Mutational analysis of a nanobody modelled against a RelE/ParE family toxin

The target is a type II toxin-antitoxin system RelE/ParE family toxin from Nitrospirillum amazonense.

Target sequence: MLNLYFLPVAQSEIEAARQWYDDQLPDLGTRFLIAVDGVLARIQENPQQFPVVRAVSRRAIINGFPYALYFKVSGGNVYVTGCVHMRRHPRRWRR

Starting nanobody, numbered sequentially along the chain: EVQLVESGGGLVQAGGSLRLSCVASGINFELATLAWYRQPPGNERDWVATIKFFTTEYADSVKGRFTVSRDNAKNTLYLQMNSLEPEDTATYYCWDSKNKIWGQGTLVTVSS

Predicted complex (target, then binder):
Amino acid sequence: MLNLYFLPVAQSEIEAARQWYDDQLPDLGTRFLIAVDGVLARIQENPQQFPVVRAVSRRAIINGFPYALYFKVSGGNVYVTGCVHMRRHPRRWRR
Amino acid sequence: EVQLVESGGGLVQAGGSLRLSCVASGINFELATLAWYRQPPGNERDWVATIKFFTTEYADSVKGRFTVSRDNAKNTLYLQMNSLEPEDTATYYCWDSKNKIWGQGTLVTVSS
């Protein structure tokens, strides 16, 4: 398995999404984080199963939620660069 | 090289509390999926708890009594054990799933 790192913006985006879901329903933010952890395990095991979407950035859809994780592989490491709502993705994707 | 070193084991009376530590070296201090296992005398290792990137999981037998946490600045995994029972007597090991490495273990004895 590769080492996996989070850019600060990705951490903030994950926390913002978690908080937003908790505000909608009790425990929904926890379910979001469980789904995020599931996708991270798959990325760490085999990052190449996820498609390249721009340059070196790959996208992994978070199962059950309209969010995707963005990441790149560099120097034998995985860098998680963002966690973005897919409806807003085309205009705000810089990762 | 990856090394995991457990500490904090000892003798404690039933109903008591104990905090175990696992200091990891040679791994990425922020991002390991780490676990606690325990091996009762004469038995196989049993899973106790896992800490992932954002969530934790516990075996049913320890839910509500044990809490796993980590301090990334110190590269240390913790297991807080409360309301200990004689059945919790075991050698406790930390496990790094990425590198497939065990620590040496720390013995916890819970007396009645």

All structures and binding effects described here are computed, and none has been measured in an experiment.

The first step introduces F53H into CDR2 of the nanobody, and the variant shows greatly reduced predicted binding. In the parent, F53 rests against target L40 while its backbone forms a hydrogen bond to target D37. The variant cannot be placed reliably on the target, so its contacts are unknown. Histidine keeps a flat ring but is smaller and more polar, and is probably a poorer partner for leucine.

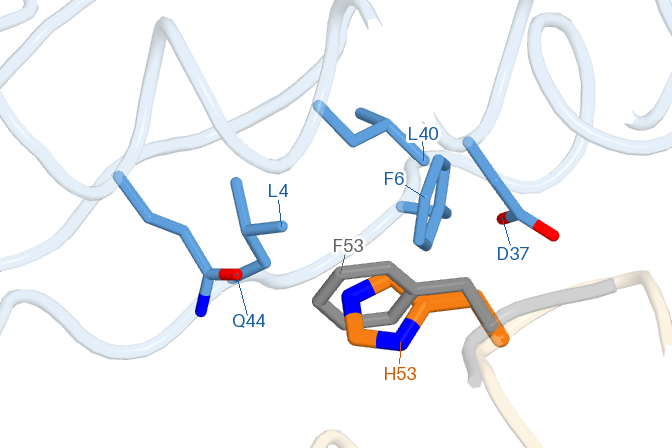
F53H near target L4, F6, D37, L40 and Q44, with the old side chain in gray, the new one in orange and target residues in blue. In every panel, a dashed line is a polar contact in that particular model; the text goes by what most predictions agree on, which may be fewer bonds.

Carrying N28Q in CDR1 and T55R in CDR2, the binder is predicted to be severely impaired relative to the parent. N28 lies against target Y5 and hydrogen-bonds to it, while T55 contacts target L33, I34 and D37 and bonds to D37 through both backbone and side chain. No dependable pose emerges. Both replacements are longer and may overshoot these close contacts, but their effects cannot be separated.

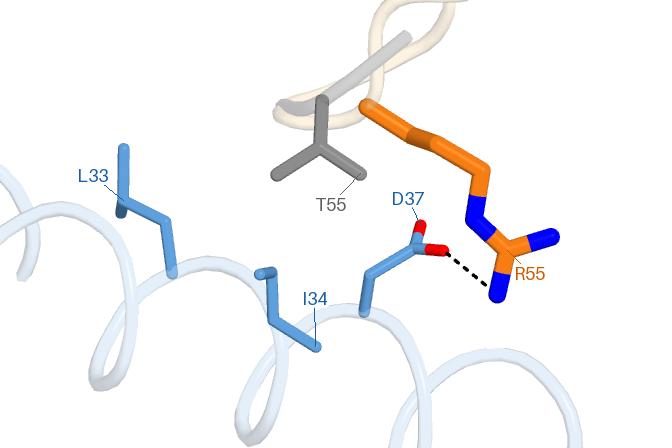
T55R beside target L33, I34 and D37.

According to the model, K98F in CDR3 probably lowers affinity. The parent's lysine lies along target M1 and N3, at the amino terminus, and forms a hydrogen bond to N3. The variant's position is uncertain, but a phenyl ring cannot donate such a bond, which may account for the loss.

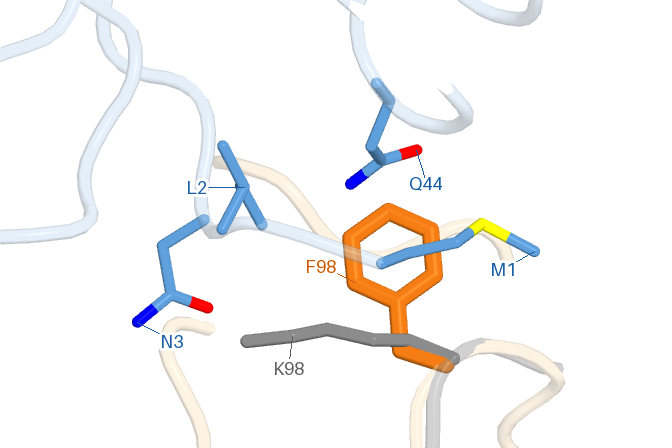
K98F laid onto the parent's pose, with target M1, L2, N3 and Q44.

For the neighbouring CDR3 mutation S97K, the computed effect on binding is unfavorable. S97 has no consistent contact with the target, and the lysine variant yields no trustworthy complex, so the contacts offer no explanation.

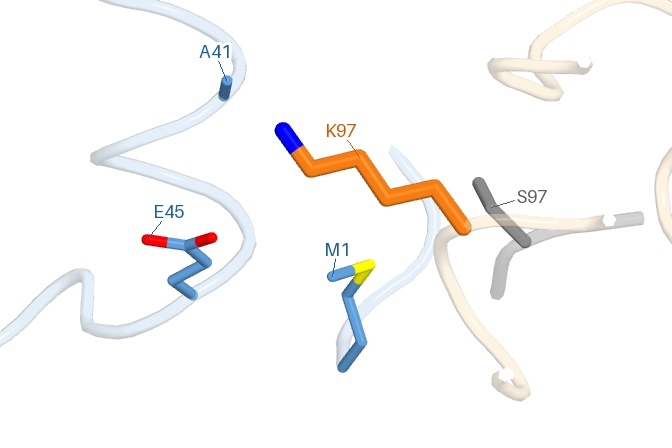
S97K with target M1, A41 and E45.

The variant combining L31R in CDR1 with F53I in CDR2 shows reduced predicted binding. Binder L31 normally sits against the target strand formed by L4, Y5 and F6, and F53 against L40. The model does not settle on a pose for the pair. Placing a charge beside a largely nonpolar strand could be costly, as could exchanging a flat ring for a branched chain.

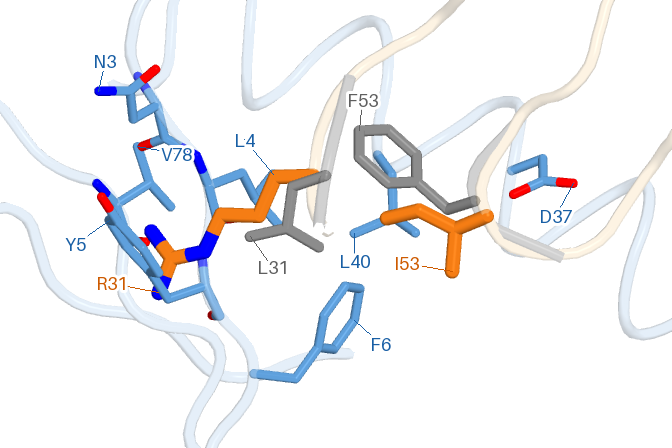
L31R and F53I laid onto the parent's pose, with target N3, L4, Y5, F6, D37, L40 and V78.

With K98L, the binder is expected to bind far more weakly than the parent, and its placement is unresolved. Leucine could in principle pack against target M1, but like phenylalanine it has no polar tip for N3. Together, the two mutations suggest that hydrophobic bulk cannot replace the reach and bonding capacity of lysine.

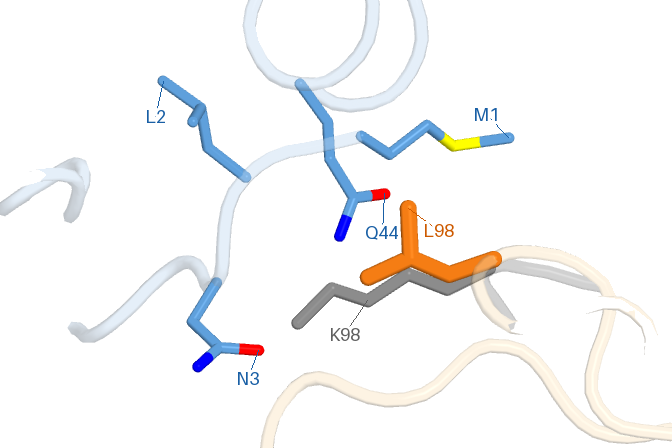
K98L laid onto the parent's pose, with target M1, L2, N3 and Q44.

The model indicates that T55N probably lowers affinity sharply, and it gives no reliable geometry for the variant. Threonine offers a hydroxyl to target D37 and a methyl group suited to the neighbouring L33 and I34. Asparagine can still form hydrogen bonds, but it lacks the methyl and holds its polar atoms farther out. Polarity alone therefore seems insufficient here.

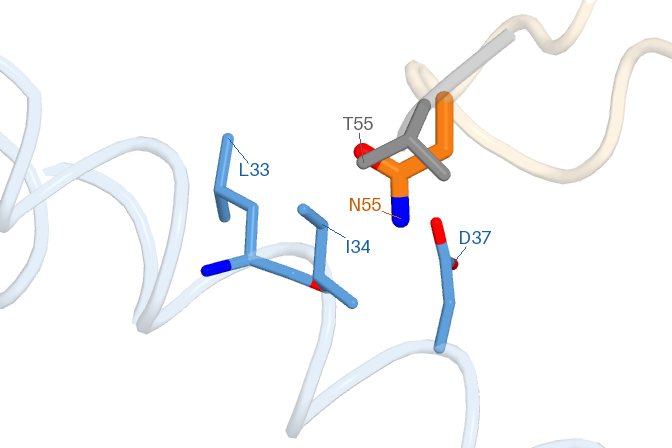
T55N laid onto the parent's pose, with target L33, I34 and D37.

The predicted effect of S97A is unfavorable for binding, and the variant has no well-defined pose. Since the serine makes no lasting contact with the target, the cause is not evident. With both a larger and a smaller residue faring worse, its hydroxyl may help to shape CDR3, although this is conjecture.

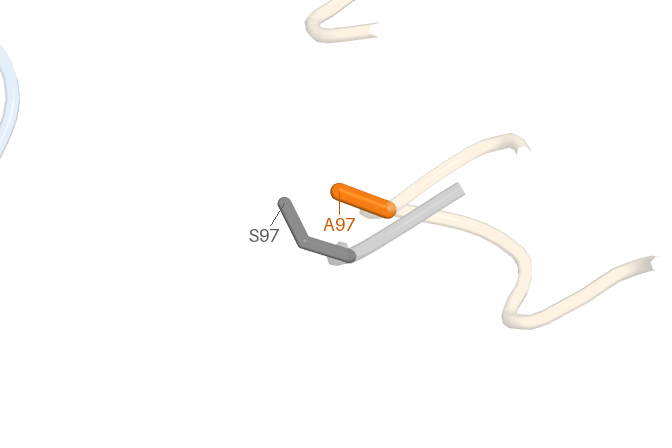
S97A, with no target residue close enough to be drawn.

The F53M and F54R double variant shows a large fall in predicted binding and cannot be positioned with confidence. In the parent, F54 of CDR2 occupies a hydrophobic patch formed by target F6 on the strand and the helical residues I14, L33, V36 and L40. It also contacts D37 and bonds to it through the backbone. Burying arginine in this patch would be expected to carry a penalty, though the accompanying mutation may also contribute.

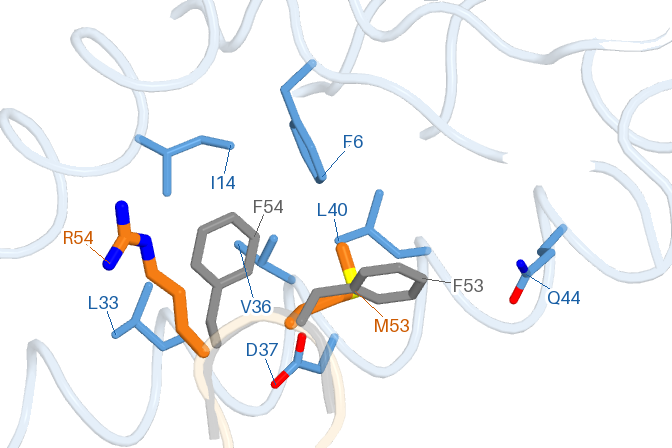
F53M and F54R laid onto the parent's pose, with target F6, I14, L33, V36, D37, L40 and Q44.

Carrying F53M alone, the binder is again heavily impaired in computed binding, with no convincing pose. The preceding loss therefore need not be attributed to the arginine. Methionine is nonpolar but flexible, and histidine is flat but polar, which suggests that the contact with target L40 depends on a side chain that is both rigid and hydrophobic.

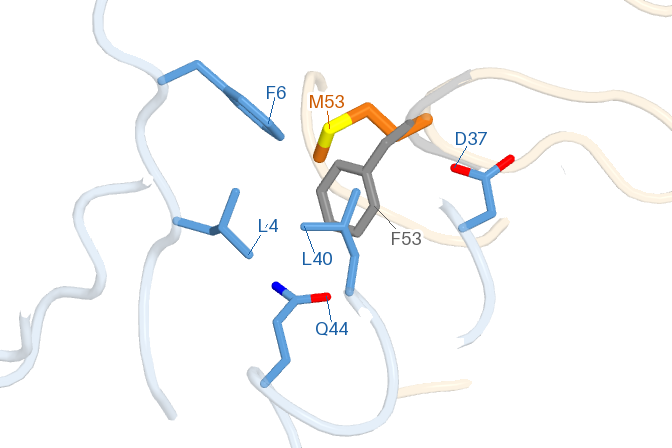
F53M with target L4, F6, D37, L40 and Q44.

In the model, F53L together with K98E probably weakens affinity substantially. The pair removes the ring against target L40 and reverses the charge of the side chain that bonds to target N3. The new contacts cannot be established, and either mutation could be responsible, since both positions have already proved sensitive.

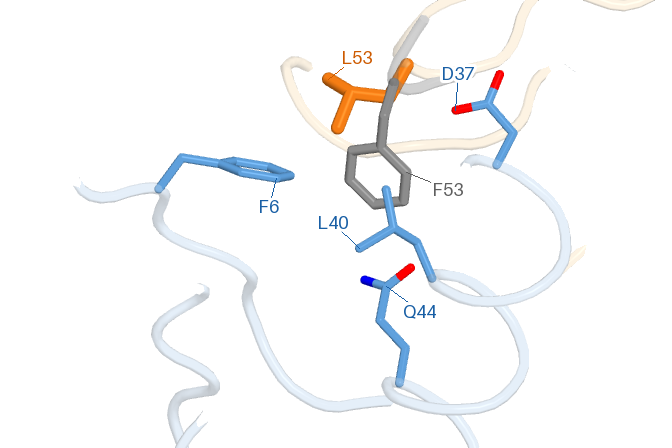
F53L with target F6, D37, L40 and Q44.

For F29G and E30G in CDR1, the computed effect on binding is favorable. Neither original residue holds a steady contact with the target. In the variant, G29 grazes target Y5 and G30 grazes L4 and Y5, while binder N28 and L31 cease to pack against Y5. Such light contacts hardly explain the gain. Two glycines may instead give the loop freedom to settle along the target strand, although neither is tested alone. This variant becomes the parent.

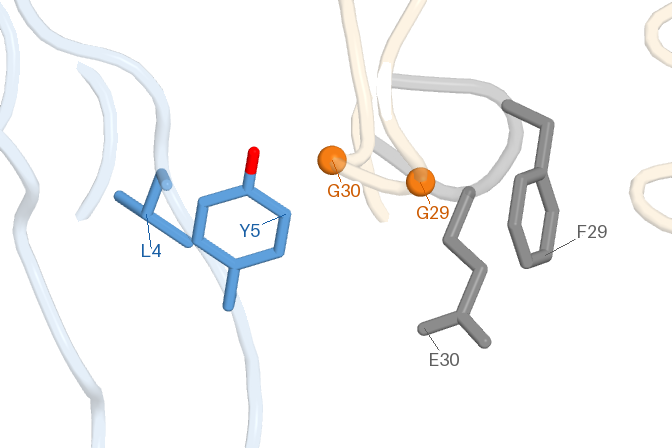
F29G and E30G near target L4 and Y5, with the old binder laid onto the new pose.

The variant that adds N28V and T55Y shows markedly reduced predicted binding. N28 has a backbone-mediated hydrogen bond with target Y5, whereas V28 only brushes target N3. Y55 lies against target I34 and D37, but gives up the threonine's contact with L33 and both of its hydrogen bonds to D37. Binder F53 gains a contact with D37, which evidently does not compensate. The lost bonds are a plausible cause, with the share of each mutation unknown.

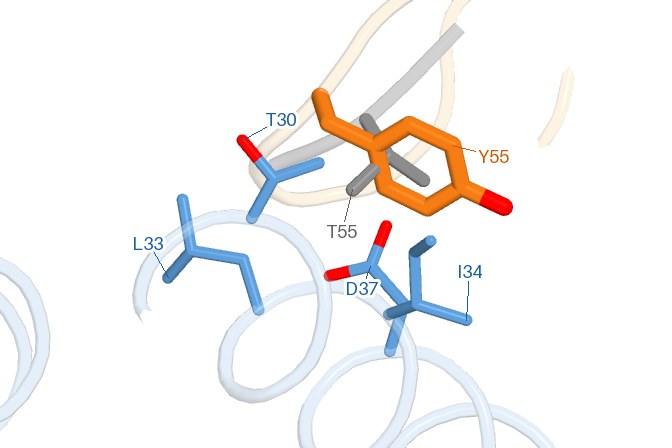
T55Y with target T30, L33, I34 and D37.

Bearing F53S and F54N, the binder is predicted to be far weaker than the parent. The two rings together cover target L4, F6, I14, L33, V36 and L40. No reliable complex is obtained with the small polar replacements, which would presumably leave much of this nonpolar surface without a partner.

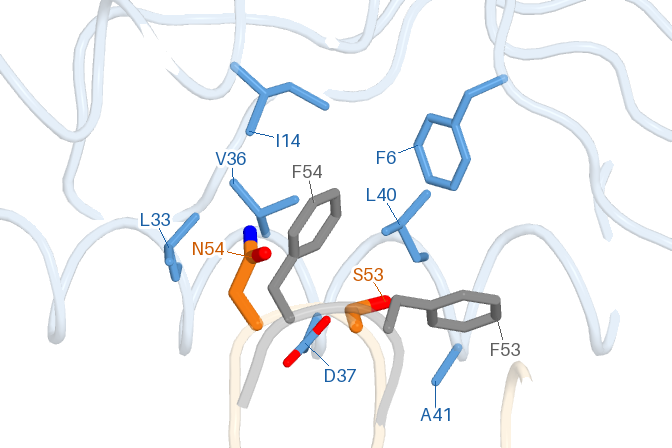
F53S and F54N laid onto the parent's pose, with target F6, I14, L33, V36, D37, L40 and A41.

By the model's estimate, N28D with A32H in CDR1 probably raises affinity. Aspartate is close to asparagine in shape and retains the backbone-mediated bond with target Y5. H32 makes a marginal contact with target Q44, where alanine had no persistent one. These small differences do not clearly explain the improvement or assign it to either mutation. Both are carried forward with the two glycines.

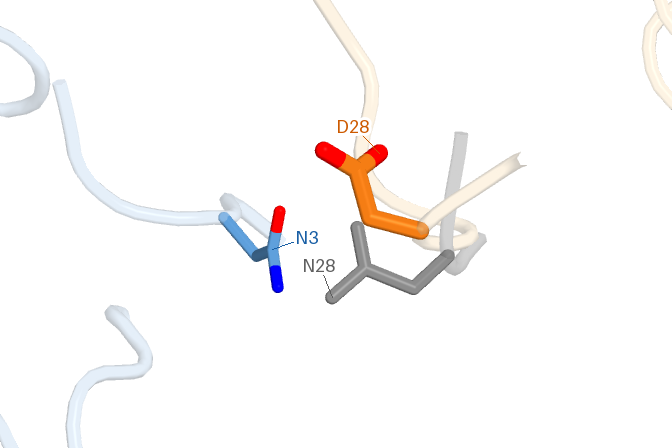
N28D near target N3, with the old binder laid onto the new pose.

The computed effect of F53V with F54A is strongly unfavorable, and the binding mode is left undetermined. In the current parent, F53 packs against target L4, F6 and L40, and F54 still fills the adjacent patch. Valine and alanine are nonpolar but much smaller, so side-chain volume appears to matter as well as hydrophobicity.

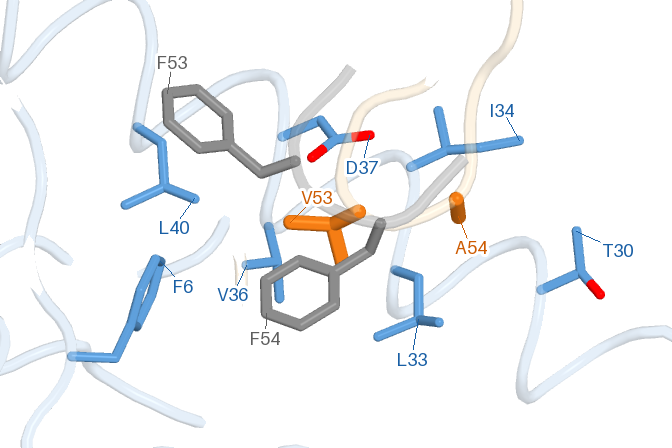
F53V and F54A with target F6, T30, L33, I34, V36, D37 and L40.

The F53L and F54Q variant also shows much lower predicted binding and no credible pose. These side chains are larger than the previous pair, but neither is aromatic, and glutamine would bring a polar amide toward target F6, I14 and V36. The result is consistent with a preference for both rings, without showing which loss costs more.

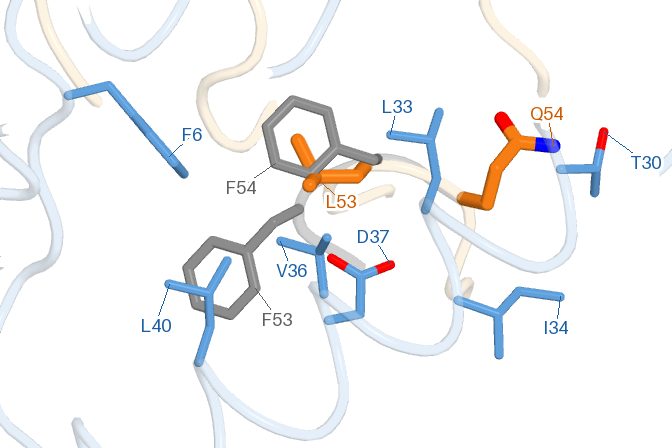
F53L and F54Q with target F6, T30, L33, I34, V36, D37 and L40.

Carrying K52R and F54Y in CDR2, the binder is impaired in predicted binding relative to the parent. R52 contacts target D37 as the lysine does. Y54 keeps the five hydrophobic partners of phenylalanine and the backbone bond to D37, losing only its packing against that residue. The ring seems to preserve the pose, but its added hydroxyl may be poorly accommodated in the nonpolar patch. The bulkier arginine could equally be at fault.

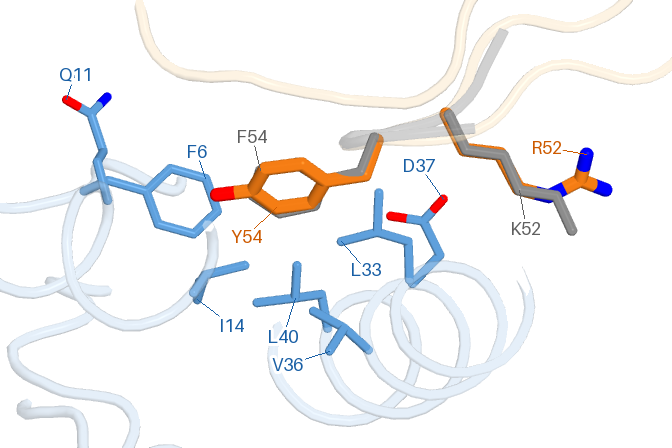
K52R and F54Y with target F6, Q11, I14, L33, V36, D37 and L40.

The model suggests that L31T in CDR1 probably strengthens affinity. In the parent, L31 forms a backbone-to-backbone hydrogen bond with target L4, bonds through its backbone to target Q44, and packs against target F6. T31 keeps both bonds but gives up the F6 contact. Elsewhere, binder K98 gains a contact with target L2, and F54 no longer packs against D37. Position 31 thus seems to act mainly through its backbone, and a compact, beta-branched threonine may favor the extended conformation needed to pair with a strand. The mutation is retained.

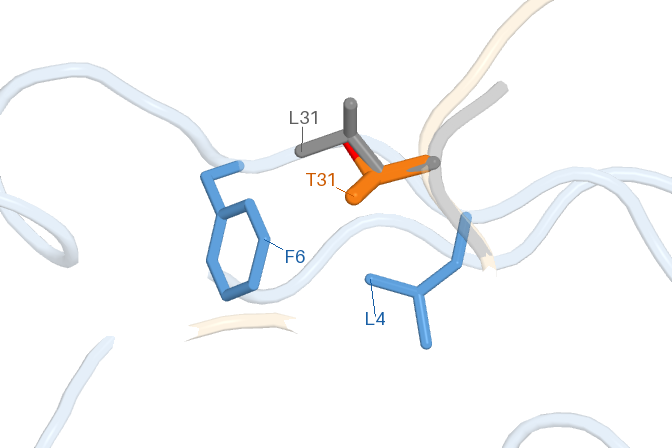
L31T beside target L4 and F6.

The best design overall carries N28D, F29G, E30G, L31T and A32H, all in CDR1. It has a confidently modelled interface and is predicted to bind far better than the starting nanobody.

Final sequence: EVQLVESGGGLVQAGGSLRLSCVASGIDGGTHTLAWYRQPPGNERDWVATIKFFTTEYADSVKGRFTVSRDNAKNTLYLQMNSLEPEDTATYYCWDSKNKIWGQGTLVTVSS

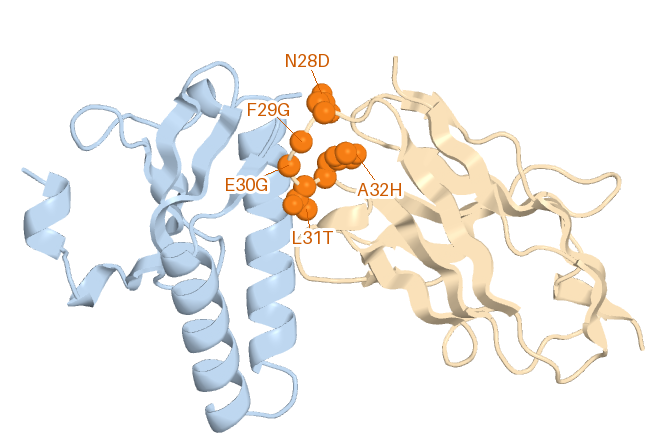
The final complex, with the target in pale blue, the binder in pale orange and the side chains that differ from the start as orange spheres.

For this target, the predictions favor phenylalanines at binder positions 53 and 54, the first against target L4, F6 and L40 and the second in the patch formed by F6, I14, L33, V36 and L40. Target D37 is the polar anchor, bonding to the backbone of binder residues 53 to 55 and to the hydroxyl of T55, with K52 alongside. Threonine suits position 55, apparently because it also packs against target L33 and I34. At position 98, the preference is for a long lysine that lies along target M1 and L2 and bonds to N3. In CDR1, the model favors a compact threonine at 31, whose backbone bonds to target L4 and Q44, together with the glycine pair at 29 and 30 and the combination of D28 and H32.

The same predictions argue against nonaromatic or polar replacements for the two phenylalanines, larger residues at 55 and hydrophobic residues at 98, although the evidence for position 54 comes entirely from paired mutations. They also favor leaving S97 in place, even though it makes no steady contact with the target.